Side-chain swaps in an antibody Fv against Dictyostelia NADH dehydrogenase

The target was NADH dehydrogenase from Dictyostelia: MEPYSRAELIVSVDSIWSVCERTMYAFEKCKIDNGNDPQACLKYSVSVAGCTQKIMREITKTCKPELDKAVHCVEENNMRTLKCTKETEELFKCFKTNSFEKLVLLIIDLYKN

The starting Fv, numbered sequentially along each chain, was: VH: QVQLVQSGAEVKKPGSSVKVSCKASGGSIRYMFISWVRQAPGQGLEWMGWIVSLKDTANYAQKFQGRVIITADESSNTAYMELNSLKSEDTAVYYCAKLGVGLDYGEDDSVTLAFDIWGQGTMVTVSS VL: DIVLTQTPLSLPVSLGDQASISCRSSQSLVNKNGNSLLHWYLQKPGQSPKLLIYKASDRDSGVPDRFSGSGSGTDFTLKISRVEAEDLGVYFCSQTTPQLPITFGAGTKLELK

In silico complex, binder last:
Amino acid sequence: MEPYSRAELIVSVDSIWSVCERTMYAFEKCKIDNGNDPQACLKYSVSVAGCTQKIMREITKTCKPELDKAVHCVEENNMRTLKCTKETEELFKCFKTNSFEKLVLLIIDLYKN
Amino acid sequence: QVQLVQSGAEVKKPGSSVKVSCKASGGSIRYMFISWVRQAPGQGLEWMGWIVSLKDTANYAQKFQGRVIITADESSNTAYMELNSLKSEDTAVYYCAKLGVGLDYGEDDSVTLAFDIWGQGTMVTVSS
Amino acid sequence: DIVLTQTPLSLPVSLGDQASISCRSSQSLVNKNGNSLLHWYLQKPGQSPKLLIYKASDRDSGVPDRFSGSGSGTDFTLKISRVEAEDLGVYFCSQTTPQLPITFGAGTKLELK
């Protein structure tokens, strides 16, 4: 897995949640069903990490300027995202726009016959 | 949160046309798949087609090809369905509905569509 | 076109009964990830349809857990464990595979005896 800084992950939480919520829900359900046995849910925890990595690669590819601005802001403000609401909102907006466009284009292609 | 509000009921004569509007709020229509689905009195649901404004792409069910025109206007955030050469069999409630999109991660990424938001419906009555 | 056959077309019940509605597809509805693209809607009298279940078994937000969906491929079932007055109406199954058009079952009217 490619390592991302804590700053990069923190500013991207909304983007990660917007896509990975179902993977995270599956992991939580497994833990409830299996009494928090770490080996019983290992494949789900790997899936959460994989989903996070995928989203971070997309953000880095398509929203690098917005990511860098948000990262710079939180690093200047002791990792407090509430001081950087504008920058994190702009990052999330960039991600949503690019994510929606990619998804719409994929659906159009899939449904062409 | 997204809402779809449709234009009011219409009474039409055979051979005429109807154009129903569907105004979206709570999100931009640019990235939505807006479908039109009709329901004749006491009958089931029938998909007519959809549009997505981003690529100005419309798909129609074969049954309606040539009679239906589905369009979208981003500036008013409104989709439209126009049905031409009306017949008495076209008497129905016409719904606009947004397809919700889910991305499922697996060996390959896959997409799931399901109608998550519906307009209130527009009754169109075709009678002489 | 993919044909969805619902049974029964009318299902009289008493409040508190369990109800079971079947939807059978003329073709497999399974996508590449093993998910069945079969969804359930409830249309209450005088209202628009509302999503209950997507991907055969996933409840939409706010849908009570007395609703459960099951099945895969071509055979699907919607169960209501204890029917309440607010559950009365017409239930439709629908498929959204890449084979257009999108199609619906004919509906099952859940009504009081």

All structures and binding effects here were computed rather than measured, so they may be mistaken.

1. The candidate with heavy-chain Phe33Tyr and Asp104Ser was predicted to bind far less tightly than the starting design, which remained the template. Phe33 had rested against target Val104, Ile107 and Ile108, while Asp104 had no steady contact. The candidate could not be placed reliably. A hydroxyl may have been costly to bury in that greasy patch, but the Tyr swap was never tried alone.

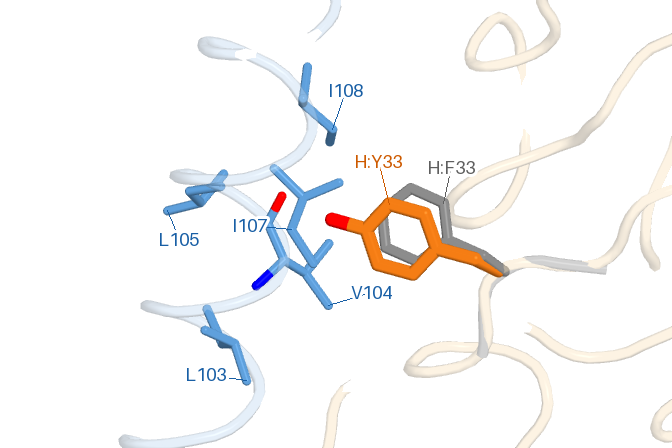
Heavy-chain Phe33Tyr is shown by target Val104, Ile107 and Ile108, with the old side chain gray, the new one orange and target residues blue. Throughout, dashed lines are the polar contacts of just the one model drawn; the text counts only contacts that most of the models share.

2. Modelled binding after heavy-chain Asp104Thr was on par with the template, which was kept. Neither side chain at this CDR-H3 position touched the target steadily, suggesting that the charge was dispensable. Elsewhere, heavy-chain Tyr105 reached target Ile55 and light-chain Tyr54 engaged target Arg22, without a net benefit.

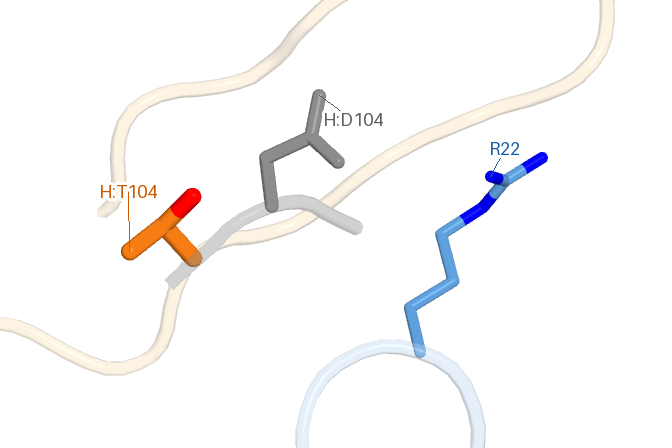
Heavy-chain Asp104Thr is shown with target Arg22.

3. Light-chain Leu100Trp led to a predicted loss of affinity and was dropped. The CDR-L3 leucine had leaned on target Tyr111, and no dependable pose emerged with tryptophan. The larger ring may have crowded the site around that tyrosine.

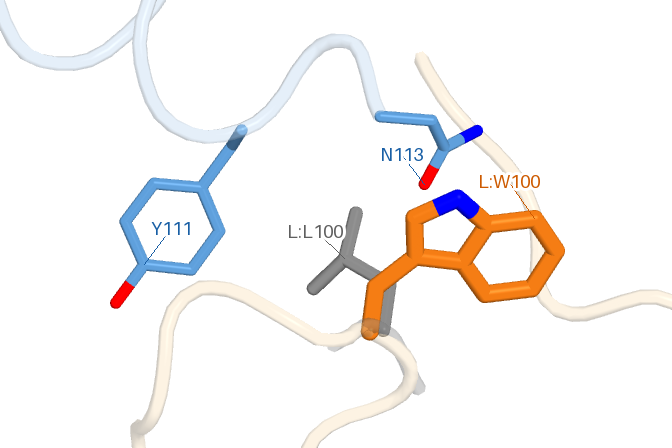
Light-chain Leu100Trp is overlaid on the template's pose near target Tyr111 and Asn113.

4. For heavy-chain Thr57Tyr and Val111Glu with light-chain Tyr54Ala, computed binding held, and the template stayed. In a shifted pose, Tyr57 kept threonine's contact with target Ile108 and added Lys112. Glu111 only grazed target Ile107, where valine had packed, and Ala54 gave up a faint touch on target Arg22. Gains and losses may have cancelled out.

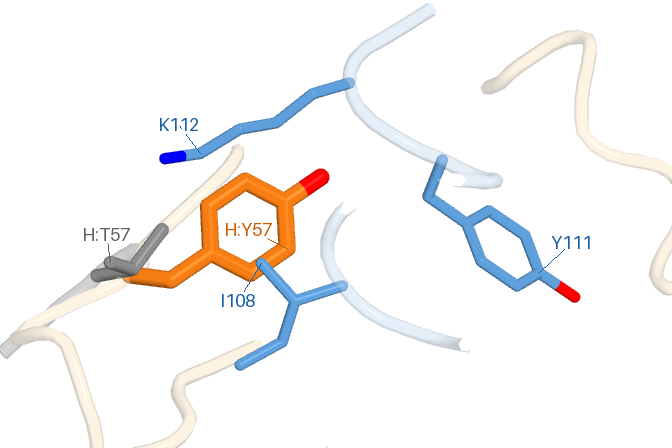
Heavy-chain Thr57Tyr is shown with target Ile108, Tyr111 and Lys112.

5. The complex carrying heavy-chain Trp50Gly and Val52Ile was predicted to be weaker than the template's, so neither swap was kept. In CDR-H2, Trp50 had lain against target Tyr111, and Val52 against target Val104 and Ile108. The new arrangement was uncertain. Removing the whole indole was a plausible cause, although the larger Ile52 could also have contributed.

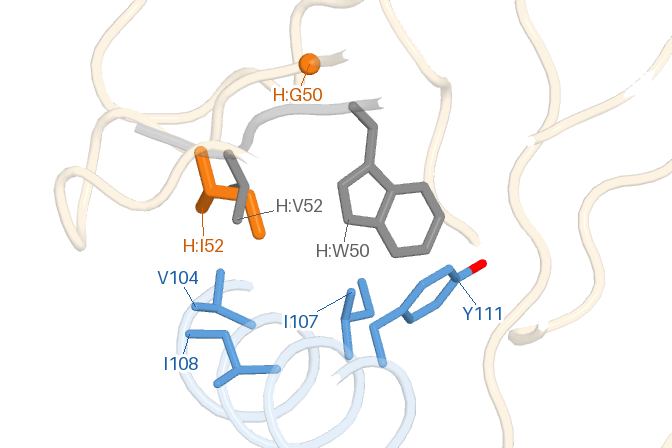
Heavy-chain Trp50Gly and Val52Ile are shown with target Val104, Ile107, Ile108 and Tyr111.

6. The light-chain Thr96Ser candidate was expected to bind as well as the template and was not adopted. Both residues made a backbone hydrogen bond with target Tyr111, which probably explained why threonine's methyl group mattered little.

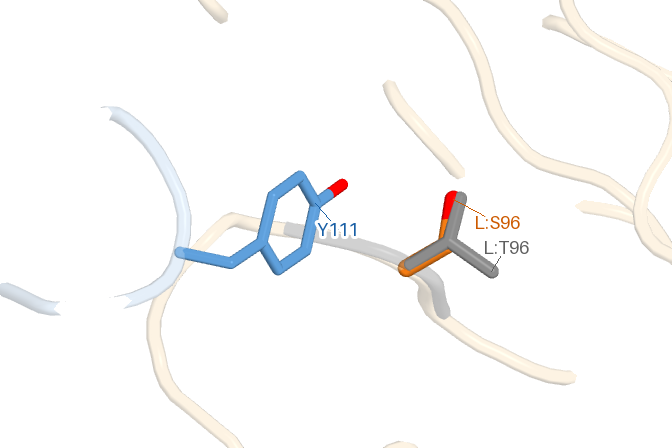
Light-chain Thr96Ser is shown beside target Tyr111.

7. Predicted binding after heavy-chain Val111Trp was worse, and valine stayed. It had sat against target Ile107, whereas the tryptophan candidate found no trustworthy pose. Since glutamate had been tolerated here alongside other swaps, excess bulk seemed a likelier problem than losing valine's contact.

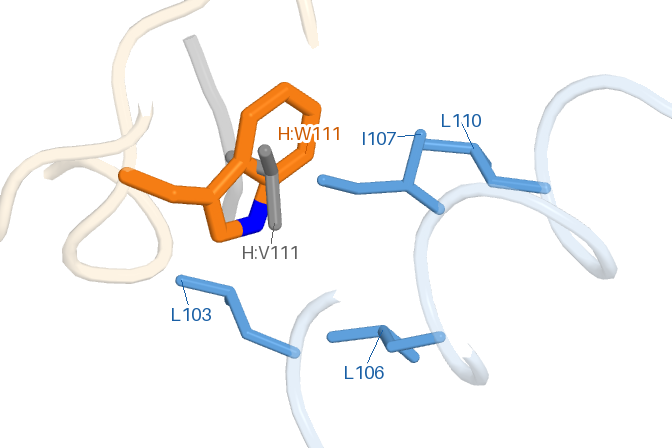
Heavy-chain Val111Trp is overlaid on the template's pose near target Leu103, Leu106, Ile107 and Leu110.

8. Heavy-chain Lys55Leu with Thr57Trp gave about the same predicted affinity, leaving the template unchanged. Lys55 had touched target Leu105 and Ile108, while leucine met Val104 and Leu105. Trp57 stayed on target Ile108, as threonine had. The pose shifted, bringing heavy-chain Phe33, Val52 and Leu54 onto target Phe100 as other contacts lapsed, so the added hydrophobic bulk apparently just rearranged the packing.

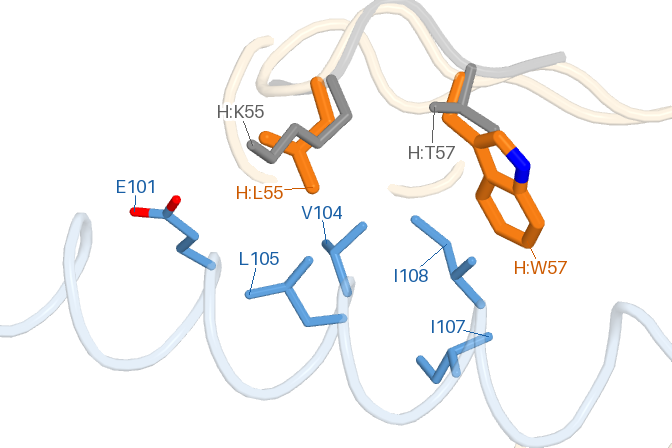
Heavy-chain Lys55Leu and Thr57Trp are shown with target Val104, Leu105 and Ile108.

9. With light-chain Asp58Trp and Ser61Met, computed binding improved, and this candidate became the template. Neither original CDR-L2 residue had a steady contact. Met61 now lay against target Glu21 and Tyr25, while Trp58 still had no regular partner. Light-chain Tyr54 also settled onto target Arg22, and heavy-chain Asp104 gained a backbone hydrogen bond with target Lys54. Flexible methionine suits an aromatic neighbour and may have extended the interface, but the two swaps were not separated.

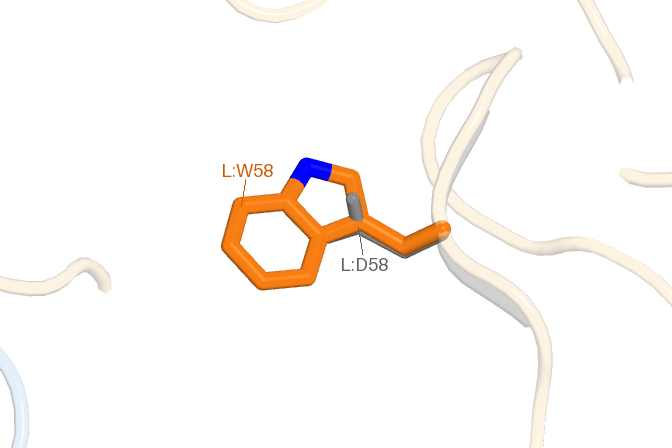
Light-chain Asp58Trp is shown with no target residue close enough to draw.

10. The heavy-chain Asp104Pro complex was modelled as less tight than the new template's, and the swap was discarded. Proline touched target Leu103, but the backbone hydrogen bond with target Lys54 disappeared. Heavy-chain Leu113 and light-chain Pro98 also came off target Tyr111. Threonine had been tolerated here earlier, so proline's backbone constraint was a likelier cause than the lost charge.

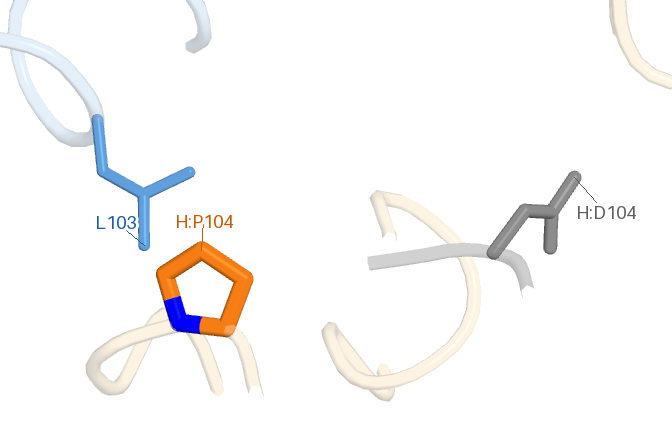
Heavy-chain Asp104Pro is shown beside target Leu103.

11. The candidate combining heavy-chain Val52Thr and Val101Ile with light-chain Pro98Arg was predicted to bind more tightly, and all three swaps entered the template. Thr52 kept target Ile108 but let go of Val104. The longer Ile101 kept target Ile107 and traded Leu103 for Phe100. Arg98 covered target Leu110 and Tyr111, as proline had. Target Glu101 also gained a salt bridge with heavy-chain Arg30 and a hydrogen bond with heavy-chain Tyr31. Both packing and polar pairing may have helped, and no single swap could be credited.

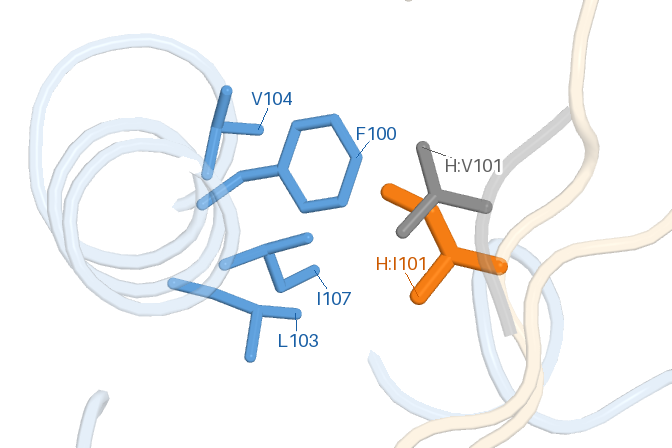
Heavy-chain Val101Ile is shown with target Phe100, Leu103, Val104 and Ile107.

12. Modelled binding after heavy-chain Gly102Met was better than the template's, and the swap was carried forward. Glycine had made no steady contact, whereas methionine reached from CDR-H3 to target Arg22. Light-chain Trp58 also picked up target Ser47. Arginine offers packing surface despite its charge, and methionine probably filled unused space beside it.

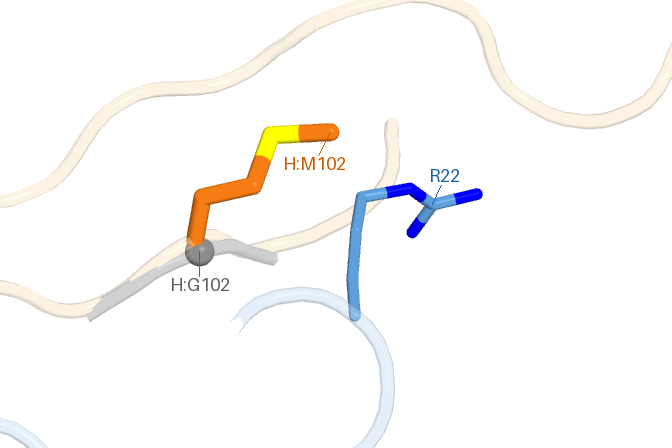
Heavy-chain Gly102Met is shown beside target Arg22.

13. Light-chain Thr96Asp left predicted affinity about level, so threonine remained. Aspartate still hydrogen-bonded to target Tyr111, in place of the earlier backbone bond, while heavy-chain Tyr31 lost its hydrogen bond to target Glu101. As with serine, a small polar residue seemed sufficient.

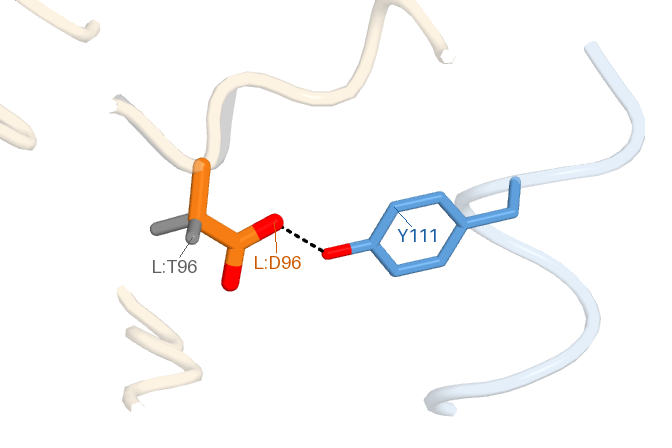
Light-chain Thr96Asp is shown beside target Tyr111.

14. For heavy-chain Trp50Val with light-chain Leu100Val, computed binding worsened greatly, and both were rejected. Trp50 had pressed against target Tyr111, which Leu100 by then only brushed, and neither valine held a contact. The short side chains probably left that tyrosine poorly supported. This agreed with candidate 5, although Trp50 was never changed alone.

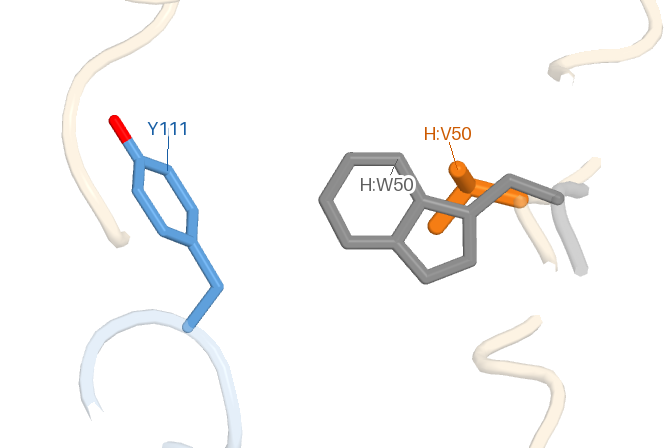
Heavy-chain Trp50Val is shown with target Tyr111.

15. The complex with heavy-chain Tyr105Thr plus light-chain Ser57Gln and Trp58Ile was predicted to be far weaker, so the template stood. Tyr105 had covered target Val46 and Gly50, while threonine met only Ser47. Gln57 lost serine's hydrogen bond to target Lys43. Trp58 had by then spread over target Ala26, Tyr44 and Ser47, but isoleucine scarcely reached Ala26. Heavy-chain Asp104 also lost its hold on target Ser47. Broad rings likely suited this surface rich in small residues, though the blame could not be divided among the swaps.

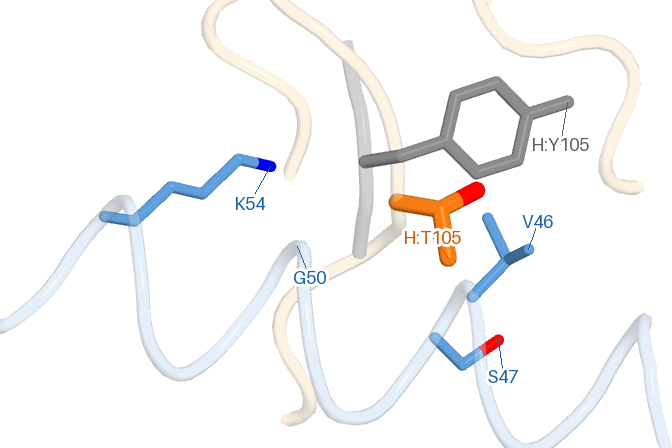
Heavy-chain Tyr105Thr is shown with target Val46, Ser47, Gly50 and Lys54.

The best design was candidate 12, predicted to bind far better than the start. It carried heavy-chain Val52Thr, Val101Ile and Gly102Met with light-chain Asp58Trp, Ser61Met and Pro98Arg.

Its sequence was: VH: QVQLVQSGAEVKKPGSSVKVSCKASGGSIRYMFISWVRQAPGQGLEWMGWITSLKDTANYAQKFQGRVIITADESSNTAYMELNSLKSEDTAVYYCAKLGIMLDYGEDDSVTLAFDIWGQGTMVTVSS VL: DIVLTQTPLSLPVSLGDQASISCRSSQSLVNKNGNSLLHWYLQKPGQSPKLLIYKASWRDMGVPDRFSGSGSGTDFTLKISRVEAEDLGVYFCSQTTRQLPITFGAGTKLELK

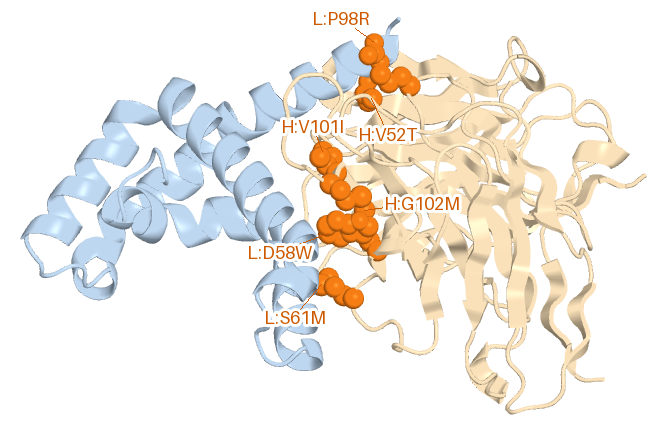
The final complex is shown with the target pale blue, the binder pale orange and side chains that differ from the start as orange spheres.

Overall, the predictions favored fitted hydrophobic packing along the target's helical stretch from Phe100 to Tyr111. Heavy-chain Phe33, Leu54, Ile101, Val111 and Leu113 supplied much of it, with the large ring of heavy-chain Trp50 against target Tyr111. Polar partners complemented this, notably heavy-chain Arg30 and Tyr31 at target Glu101, and a small polar residue at light-chain position 96.

They also favored wider coverage: methionines at heavy-chain 102 and light-chain 61 against target Glu21, Arg22 and Tyr25, and aromatics at heavy-chain 105 and light-chain 58 around target Tyr44 to Gly50. They argued against tryptophan at heavy-chain 111 or light-chain 100, and proline at heavy-chain 104. On the weaker evidence of combined swaps, they also disfavored adding a hydroxyl to heavy-chain Phe33 or shrinking heavy-chain Trp50, heavy-chain Tyr105 or light-chain Trp58.